# Designing a nanobody against a Flammeovirga STAS/SEC14 domain

How can one binder satisfy a surface that mixes oily side chains with amides and carboxylates? Nonpolar groups need close packing, while polar groups need partners to replace the water they lose. The target posing this problem is a STAS/SEC14 domain-containing protein from Flammeovirga. All structures and binding effects here are computed, not measured.

Target sequence: MKFNQIYKSDFQEIGYNESYQIIKSTWNTPINLSEKIYRQELNQYFDILKQTTPKNVLVDAVKAYYQILPETQEWMQKRSFEIHKEVNLKKMAWLVSSDLFSQMTFDQAIENLNEVVEFQLKYFDDLDDAQNWLK

Starting nanobody: QVKLQESGGGLVQPGESLTLSCAVSVRLSSIMLMGWYRQAPGKQREMVASIASNGRANYLDSVKGRFTVSRDNTKNTVKLQMNSLKPEDTAIYYCNALNLSFPRIGQYWGQGTQVTVSS

Folding the sequences together gives this model.
């Protein structure tokens, strides 16, 4: 599956596959990233979603090491909910490291969150599996 | 950093009740999903109950009607009321917090509290 790059920074790369209507956001963030930079990068992601109105999103979070603070979490939750609903998002795949994936052994927790976020969310530790699920 | 501490475990007889509490180090409203999990010896960890930030609760079928999860925002705690306990409920019970912390997932665990229902 091919993605045409539409944004790149030191911390995020965003590509779009028009045929499948998939945005792929790839994050590379140090654990000590500033809150200001995190918010700037997330706003770029939201702006691109509004511009492209994709059906589905692939988040490559394998190297996303930034740990969000509680007040930033509240801001992110509110913004994410508003934008993902505005663009009528259907599915979000999260690509994570195999170590983190094995720690996410509780599929029931994710199913419960799906009822809250109004789209289907699923973890993967394999890129092809994630892409096939989003097709 | 989210820290979770369980309390209220112990030894009880079949049919008795226990209340587990989970103290949370951050505002409870900042957590999307709080959960109670249990792990019996030789078994996989399973979700017993969860409660979302919007108040929606979910339960494992085998505890539905006997267990109730609740939030106390004043005390910054999540509780699990366990009634009509059975020997099959014997396990270490863990509190869990789950956030979609885009672009990653935040998951936090307590140390666990032992619940033993004598046979």
């Amino acid at each position: 599956m091919k993605f045409n790059q539409i944004y790149k920074s030191d911390f995020q790369e965003i590509g779009y596959n028009e045929s499948y209507q998939i945005i792929k956001s790839t994050w590379n963030t140090p654990i000590n990233l500033s809150e200001k930079i995190y918010r700037q990068e997330l706003n770029q992601y939201f702006d691109i979603l509004k511009q492209t109105t994709p059906k589905n999103v692939l988040v490559d979070a394998v190297k996303a090491y930034y740990q969000i603070l509680p007040e930033t979490q509240e801001w992110m939750q509110k913004r994410s909910f508003e934008i993902h609903k505005e663009v009528n998002l259907k599915k979000m795949a999260w690509l994570v490291s195999s170590d983190l994936f094995s720690q996410m052994t509780f599929d029931q927790a994710i199913e419960n969150l799906n009822e809250v976020v109004e789209f289907q969310l699923k973890y993967f530790d394999d890129l092809d599996d994630a892409q096939n699920w989003l097709k | 950093q989210v820290k979770l501490q369980e309390s209220g475990g112990g030894l009880v007889q079949p049919g008795e009740s226990l209340t587990l509490s989970c103290a949370v180090s951050v505002r409870l409203s900042s957590i999307m999903l709080m959960g109670w999990y249990r792990q019996a010896p030789g078994k996989q960890r399973e979700m017993v109950a969860s409660i979302a930030s919007n108040g929606r609760a979910n339960y494992l079928d085998s505890v539905k009607g006997r267990f109730t999860v609740s939030r106390d925002n004043t005390k910054n705690t999540v509780k699990l009321q366990m009634n009509s306990l059975k020997p099959e409920d014997t396990a270490i019970y863990y509190c869990n917090a789950l956030n979609l912390s885009f672009p990653r997932i935040g998951q936090y665990w307590g140390q666990g509290t032992q619940v033993t229902v004598s046979s």

Numbering runs sequentially along each chain, without an antibody scheme. Every substitution is in the binder, and each candidate is compared with the parent sequence, the best design up to that point.

## 1. Candidate F102→A

Q: What does F102→A do?

A: Predicted binding is far weaker. In the parent, this CDR3 phenylalanine sits among target W27, L42, Y45, V59, M76, M92 and W94, and its backbone hydrogen-bonds to target Y38. Alanine probably leaves that hydrophobic pocket empty, and the candidate cannot be placed reliably.

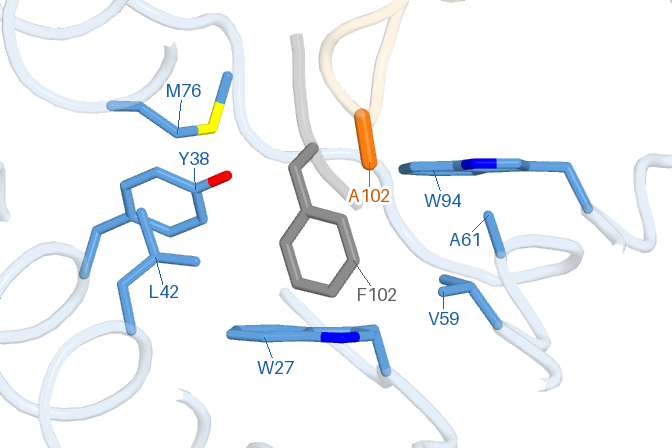
F102→A near target W27, L42 and W94, with the old side chain gray, the new one orange and target residues blue. In every panel, a dashed line is a polar contact in that particular model; the description keeps to bonds found in a majority of the models.

## 2. Candidate R56→K + G106→A

Q: How does R56→K + G106→A fare?

A: The modelled interaction gets weaker. Binder R56, in CDR2, forms a salt bridge with target E115, while G106 in CDR3 has no steady partner. Lysine keeps the charge and alanine adds only a methyl, yet the pose becomes uncertain. The contacts do not explain why.

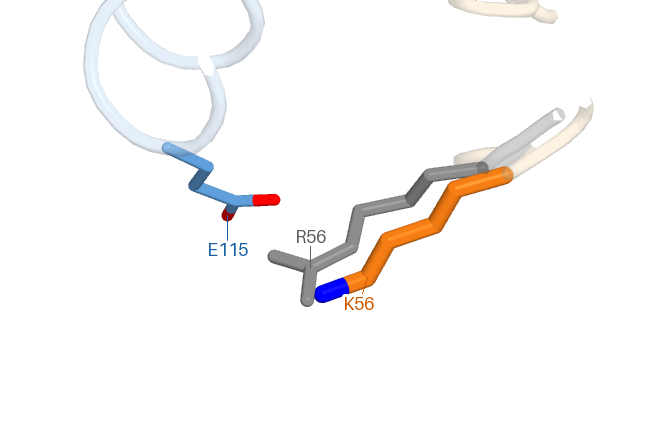
R56→K beside target E115, laid onto the parent's pose.

## 3. Candidate L33→W + R56→L + L100→F

Q: What follows from L33→W + R56→L + L100→F?

A: The trio is predicted to impair binding, and no dependable pose emerges. Binder L33 (CDR1) and L100 (CDR3) both lie against target L113, where larger rings may crowd each other. Leucine at 56 also cannot form the salt bridge. Any of these could be responsible.

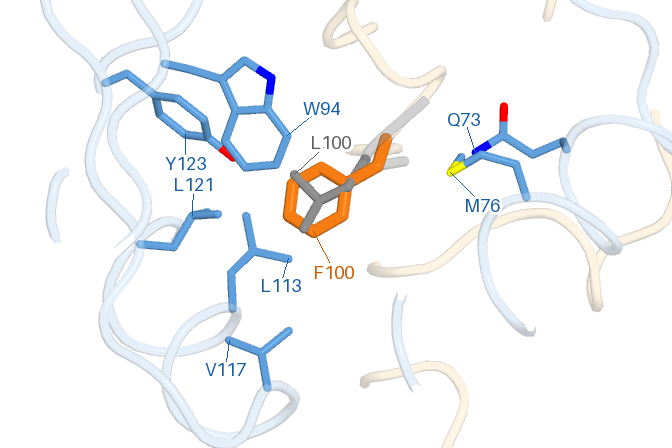
L100→F near target Q73, W94, L113 and L121.

## 4. Candidate N54→Y

Q: What is the effect of N54→Y?

A: This candidate is expected to be a weaker binder. The CDR2 asparagine only grazes target V116. A bulky tyrosine may fit this edge poorly, but without a trustworthy pose the cause is unclear.

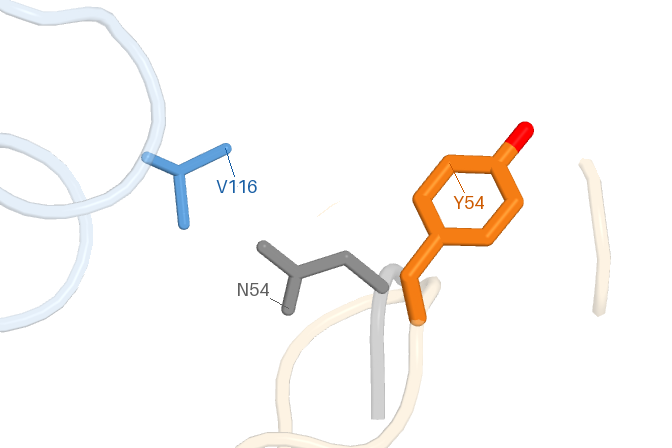
N54→Y beside target V116, laid onto the parent's pose.

## 5. Candidate I105→R

Q: How does I105→R compare?

A: Predicted binding is weaker, with no settled pose. Binder I105, in CDR3, rests on target W94, M104 and Y123. Arginine's charge is probably costly to bury on this largely nonpolar patch.

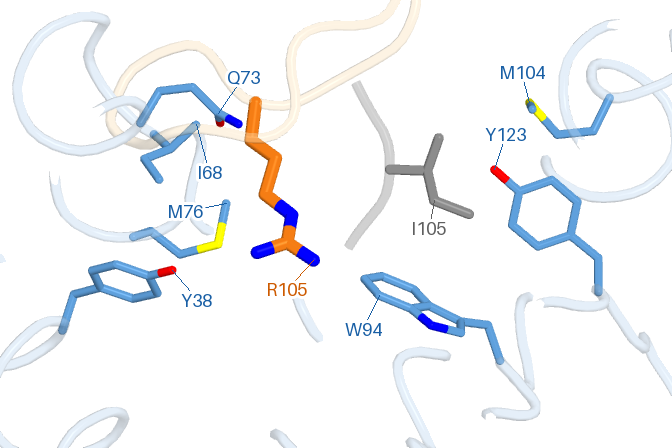
I105→R near target W94, M104 and Y123, laid onto the parent's pose.

## 6. Candidate F102→I

Q: What happens with F102→I?

A: The modelled interaction gets much weaker, and its geometry is unresolved. Isoleucine is hydrophobic, but shorter than phenylalanine and branched near the backbone. Together with the alanine result, this suggests that the pocket around target W27 and L42 needs a ring's size and shape.

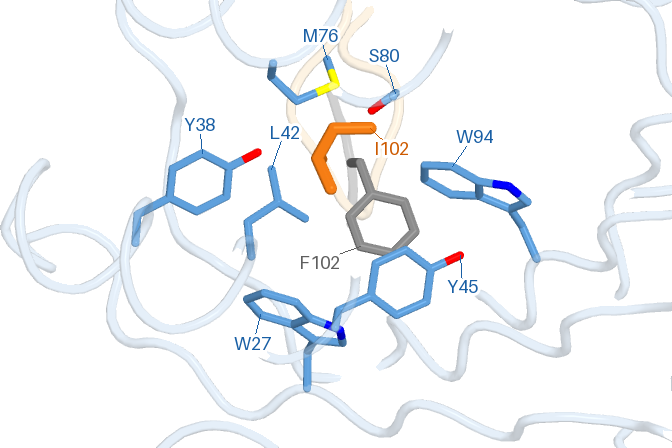
F102→I near target W27, L42 and W94, laid onto the parent's pose.

## 7. Candidate V26→F + R56→K

Q: What does V26→F + R56→K do?

A: The pair is predicted to impair binding. In the parent, V26 in CDR1 touches target P70, and R56 pairs with target E115. Both replacements could in principle do the same jobs, so the contacts offer no explanation, and the candidate's pose is unreliable.

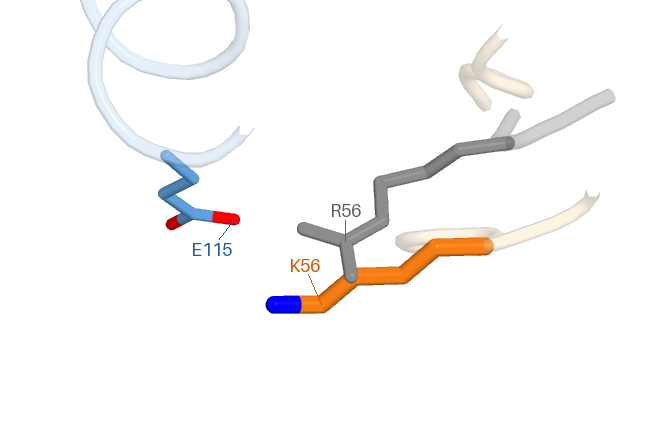
R56→K beside target E115.

## 8. Candidate L33→G + S50→W

Q: How does L33→G + S50→W fare?

A: Predicted binding is far weaker, and no credible pose is found. Binder L33 covers target A109, N112 and L113, while S50 in CDR2 hydrogen-bonds to the same N112. Glycine removes the packing side chain, and tryptophan replaces a small hydroxyl with a large ring. Either could disrupt the fit to this helix.

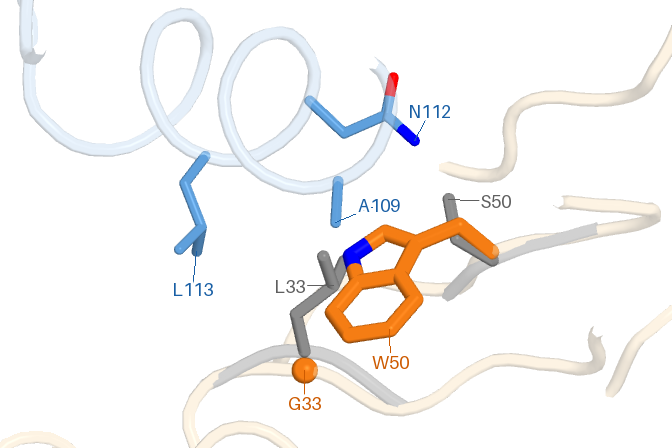
L33→G + S50→W near target A109, N112 and L113, laid onto the parent's pose.

## 9. Candidate R56→K + R104→Q

Q: What follows from R56→K + R104→Q?

A: Predicted binding is stronger, and this becomes the parent sequence. Binder K56 keeps the salt bridge to target E115 and also packs against it. In CDR3, R104 touched target A64 and hydrogen-bonded to the backbone of Y65. Q104 still touches A64, but bonds to its backbone and to target Q67. A neutral amide may suit this loop, though neither substitution is tested alone.

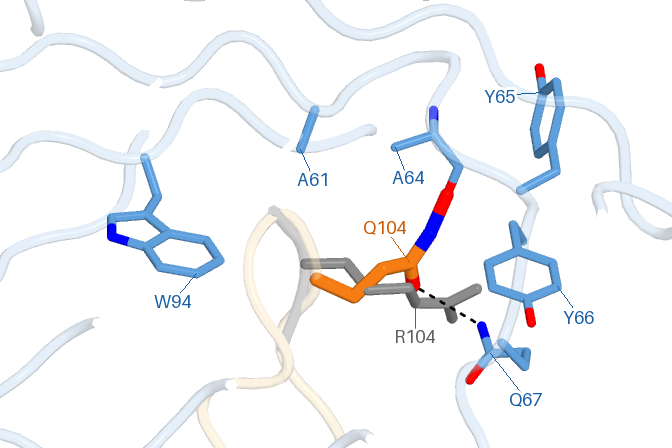
R104→Q near target A64, Y65 and Q67.

## 10. Candidate F102→Y + I105→M

Q: What is the effect of F102→Y + I105→M?

A: The modelled interaction gets weaker, and the pose shifts. Binder Y102 loses most of phenylalanine's pocket contacts, instead lying against target A61, A64, W94, V96 and L100 and hydrogen-bonding to the A61 backbone. Binder M105 trades target W94 for F106. The pocket may not tolerate a hydroxyl, but methionine could also contribute.

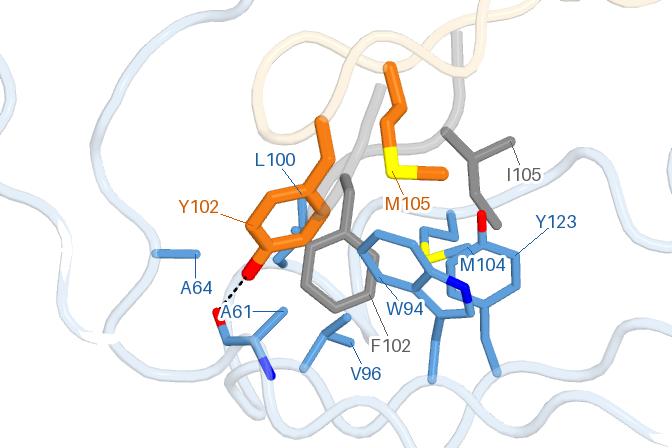
F102→Y + I105→M near target A61, W94 and Y123, with the old binder laid onto the new pose.

## 11. Candidate L100→G + S101→A + Q104→R

Q: How does L100→G + S101→A + Q104→R compare?

A: It is expected to be a much weaker binder, with no reliable pose. Glycine removes the side chain touching target W94, L113 and L121, and may loosen CDR3. Alanine lacks the hydroxyl that bonded to target Q73, and arginine reverses the glutamine substitution. Their effects cannot be separated.

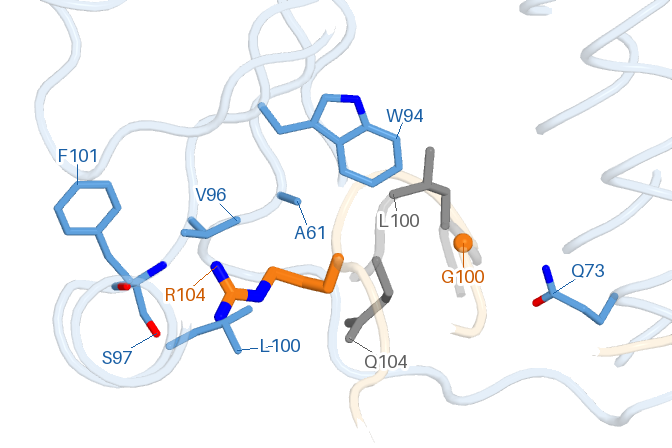
L100→G + Q104→R near target A61, Q73 and W94.

## 12. Candidate M32→L

Q: What does M32→L do?

A: Predicted binding is weaker. This CDR1 methionine spans target Q77 and L113. Leucine keeps L113 but swaps Q77 for F81, and binder S30 loses touch with target P70. Methionine's flexible chain may fit this parent better.

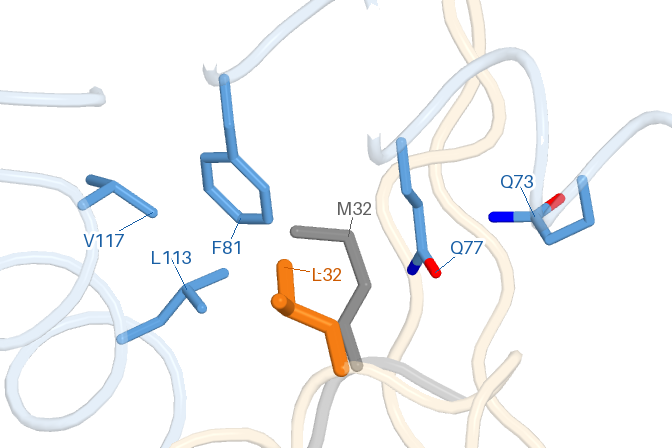
M32→L near target Q77, F81 and L113.

## 13. Candidate M32→Y

Q: What happens with M32→Y?

A: This substitution is predicted to impair binding. Tyrosine keeps target Q77 and L113 and reaches V117. Binder N99 gains a hydrogen bond to target Q73, but binder L100 loses target L121. The ring may disturb neighbouring packing, so added contacts need not mean a better fit.

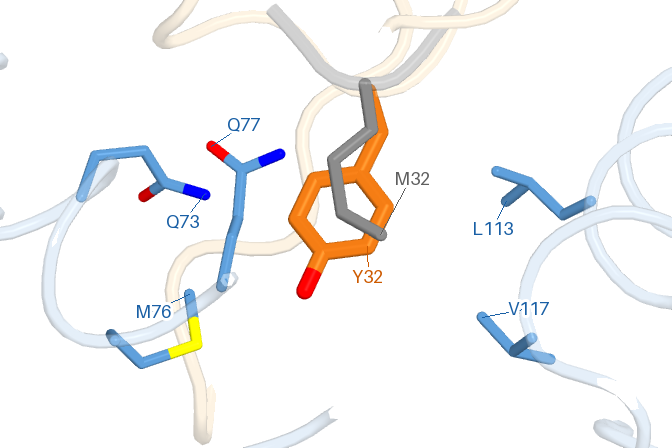
M32→Y near target Q77, L113 and V117.

## 14. Candidate R27→H + S50→E + L100→Y

Q: How does R27→H + S50→E + L100→Y fare?

A: The modelled interaction gets far weaker, leaving the pose in doubt. Mostly neutral histidine is a poor replacement in the salt bridge from CDR1 to target E74. Glutamate brings charge and length beside target N112, and tyrosine brings a hydroxyl to leucine's nonpolar patch. All three are plausible causes.

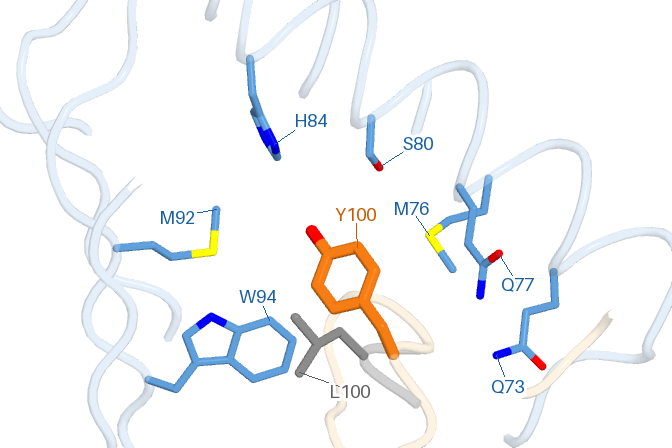
L100→Y near target Q73, M76, Q77 and W94.

## 15. Candidate G106→A

Q: What is the effect of G106→A?

A: It is predicted to improve binding and is carried forward. Neither residue touches the target steadily, so contacts do not explain the gain. Alanine may restrict the CDR3 backbone helpfully. Candidate 2 included the same substitution, so context appears to matter.

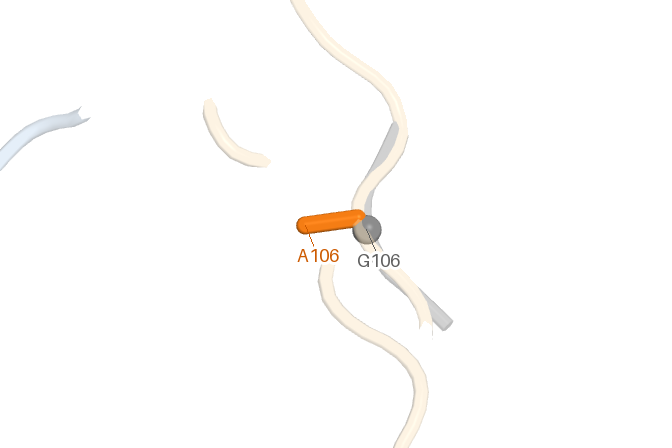
G106→A, with no target residue close enough to be drawn.

## 16. Candidate M32→L

Q: What does M32→L do in the parent carrying A106?

A: Predicted binding is again weaker. Leucine keeps target L113 but loses Q77, this time without gaining F81. Its shorter reach may be the cause.

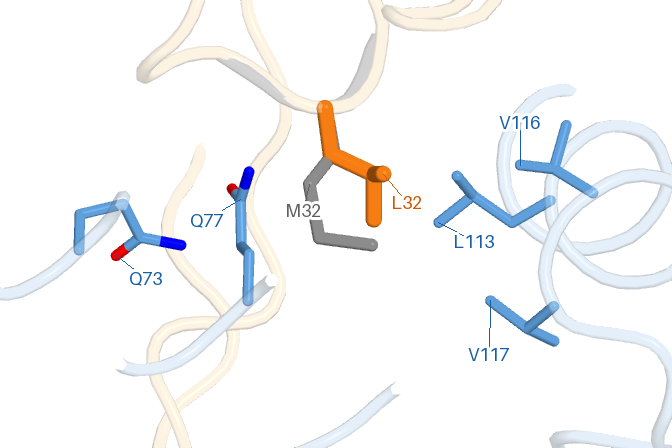
M32→L near target Q77, L113 and V116.

## 17. Candidate V26→F + M32→L + S101→A

Q: What follows from V26→F + M32→L + S101→A?

A: The modelled interaction gets stronger, and all three enter the parent sequence. Binder F26 extends the contact with target P70 to E71, while L32 now reaches target Q77, F81 and L113 together. Binder A101 gives up the hydrogen bond to target Q73 but packs against it and I68. Binder S30 also gains hydrogen bonds to target E74 and Q77. Since leucine alone is unfavorable, its partners may help reseat CDR1, but neither can be credited individually.

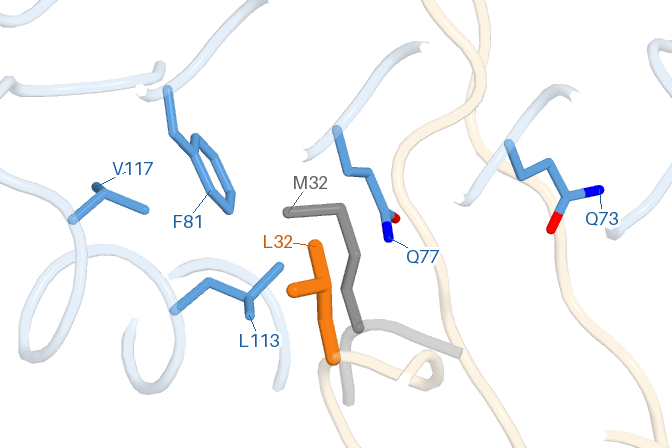
M32→L near target Q77, F81 and L113.

## 18. Candidate A52→D + F102→Y + P103→L

Q: How does A52→D + F102→Y + P103→L compare?

A: Predicted binding is far weaker, and the nanobody adopts a different pose. Binder Y102 leaves the pocket for target Q77, S80 and H84. Binder L103 trades proline's contacts with target W27 and A61 for a patch including W94, L113 and L121. In CDR2, D52 loses alanine's faint contact with target V116. The added hydroxyl and the loss of proline's rigidity may both unseat CDR3.

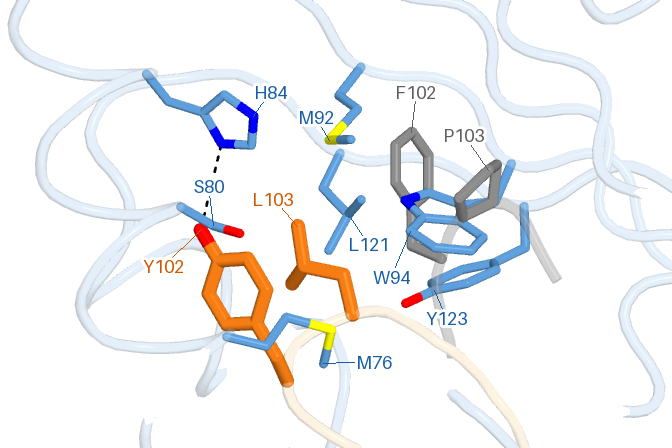
F102→Y + P103→L near target S80, H84 and W94, with the old binder laid onto the new pose.

## What this target wants from a binder

The best design is candidate 17, carrying V26→F + M32→L + R56→K + S101→A + R104→Q + G106→A. It is expected to be a much stronger binder than the start, and its interface is modelled with confidence.

Final nanobody: QVKLQESGGGLVQPGESLTLSCAVSFRLSSILLMGWYRQAPGKQREMVASIASNGKANYLDSVKGRFTVSRDNTKNTVKLQMNSLKPEDTAIYYCNALNLAFPQIAQYWGQGTQVTVSS

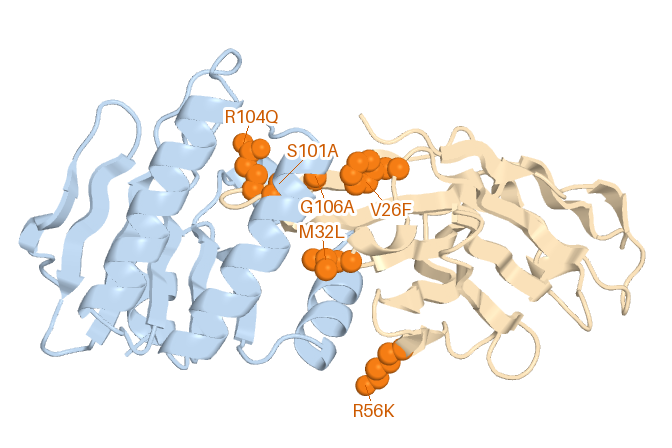
The final complex, with the target pale blue, the binder pale orange and side chains that differ from the start as orange spheres.

Above all, the predictions favor phenylalanine at binder position 102, filling the pocket lined by target W27, L42, Y45 and W94. Around it they favor nonpolar L100, P103 and I105, with L33 against the helix bearing target A109 and N112. Only positions 102 and 105 in this group are tested singly.

The favored polar contacts pair positive side chains at binder 27 and 56 with target E74 and E115, a small hydroxyl at 50 with target N112, and an amide at 104 with the target A64 backbone. Alanine is favored at binder 106, whereas F26, L32 and A101 are supported only as a set.

The predictions argue against smaller side chains at binder 102, arginine at 105, tyrosine at 32 or 54, and leucine at 32 on its own. Combinations that put tyrosine at 102, or that strip or enlarge the leucines at 33 and 100, are also disfavored.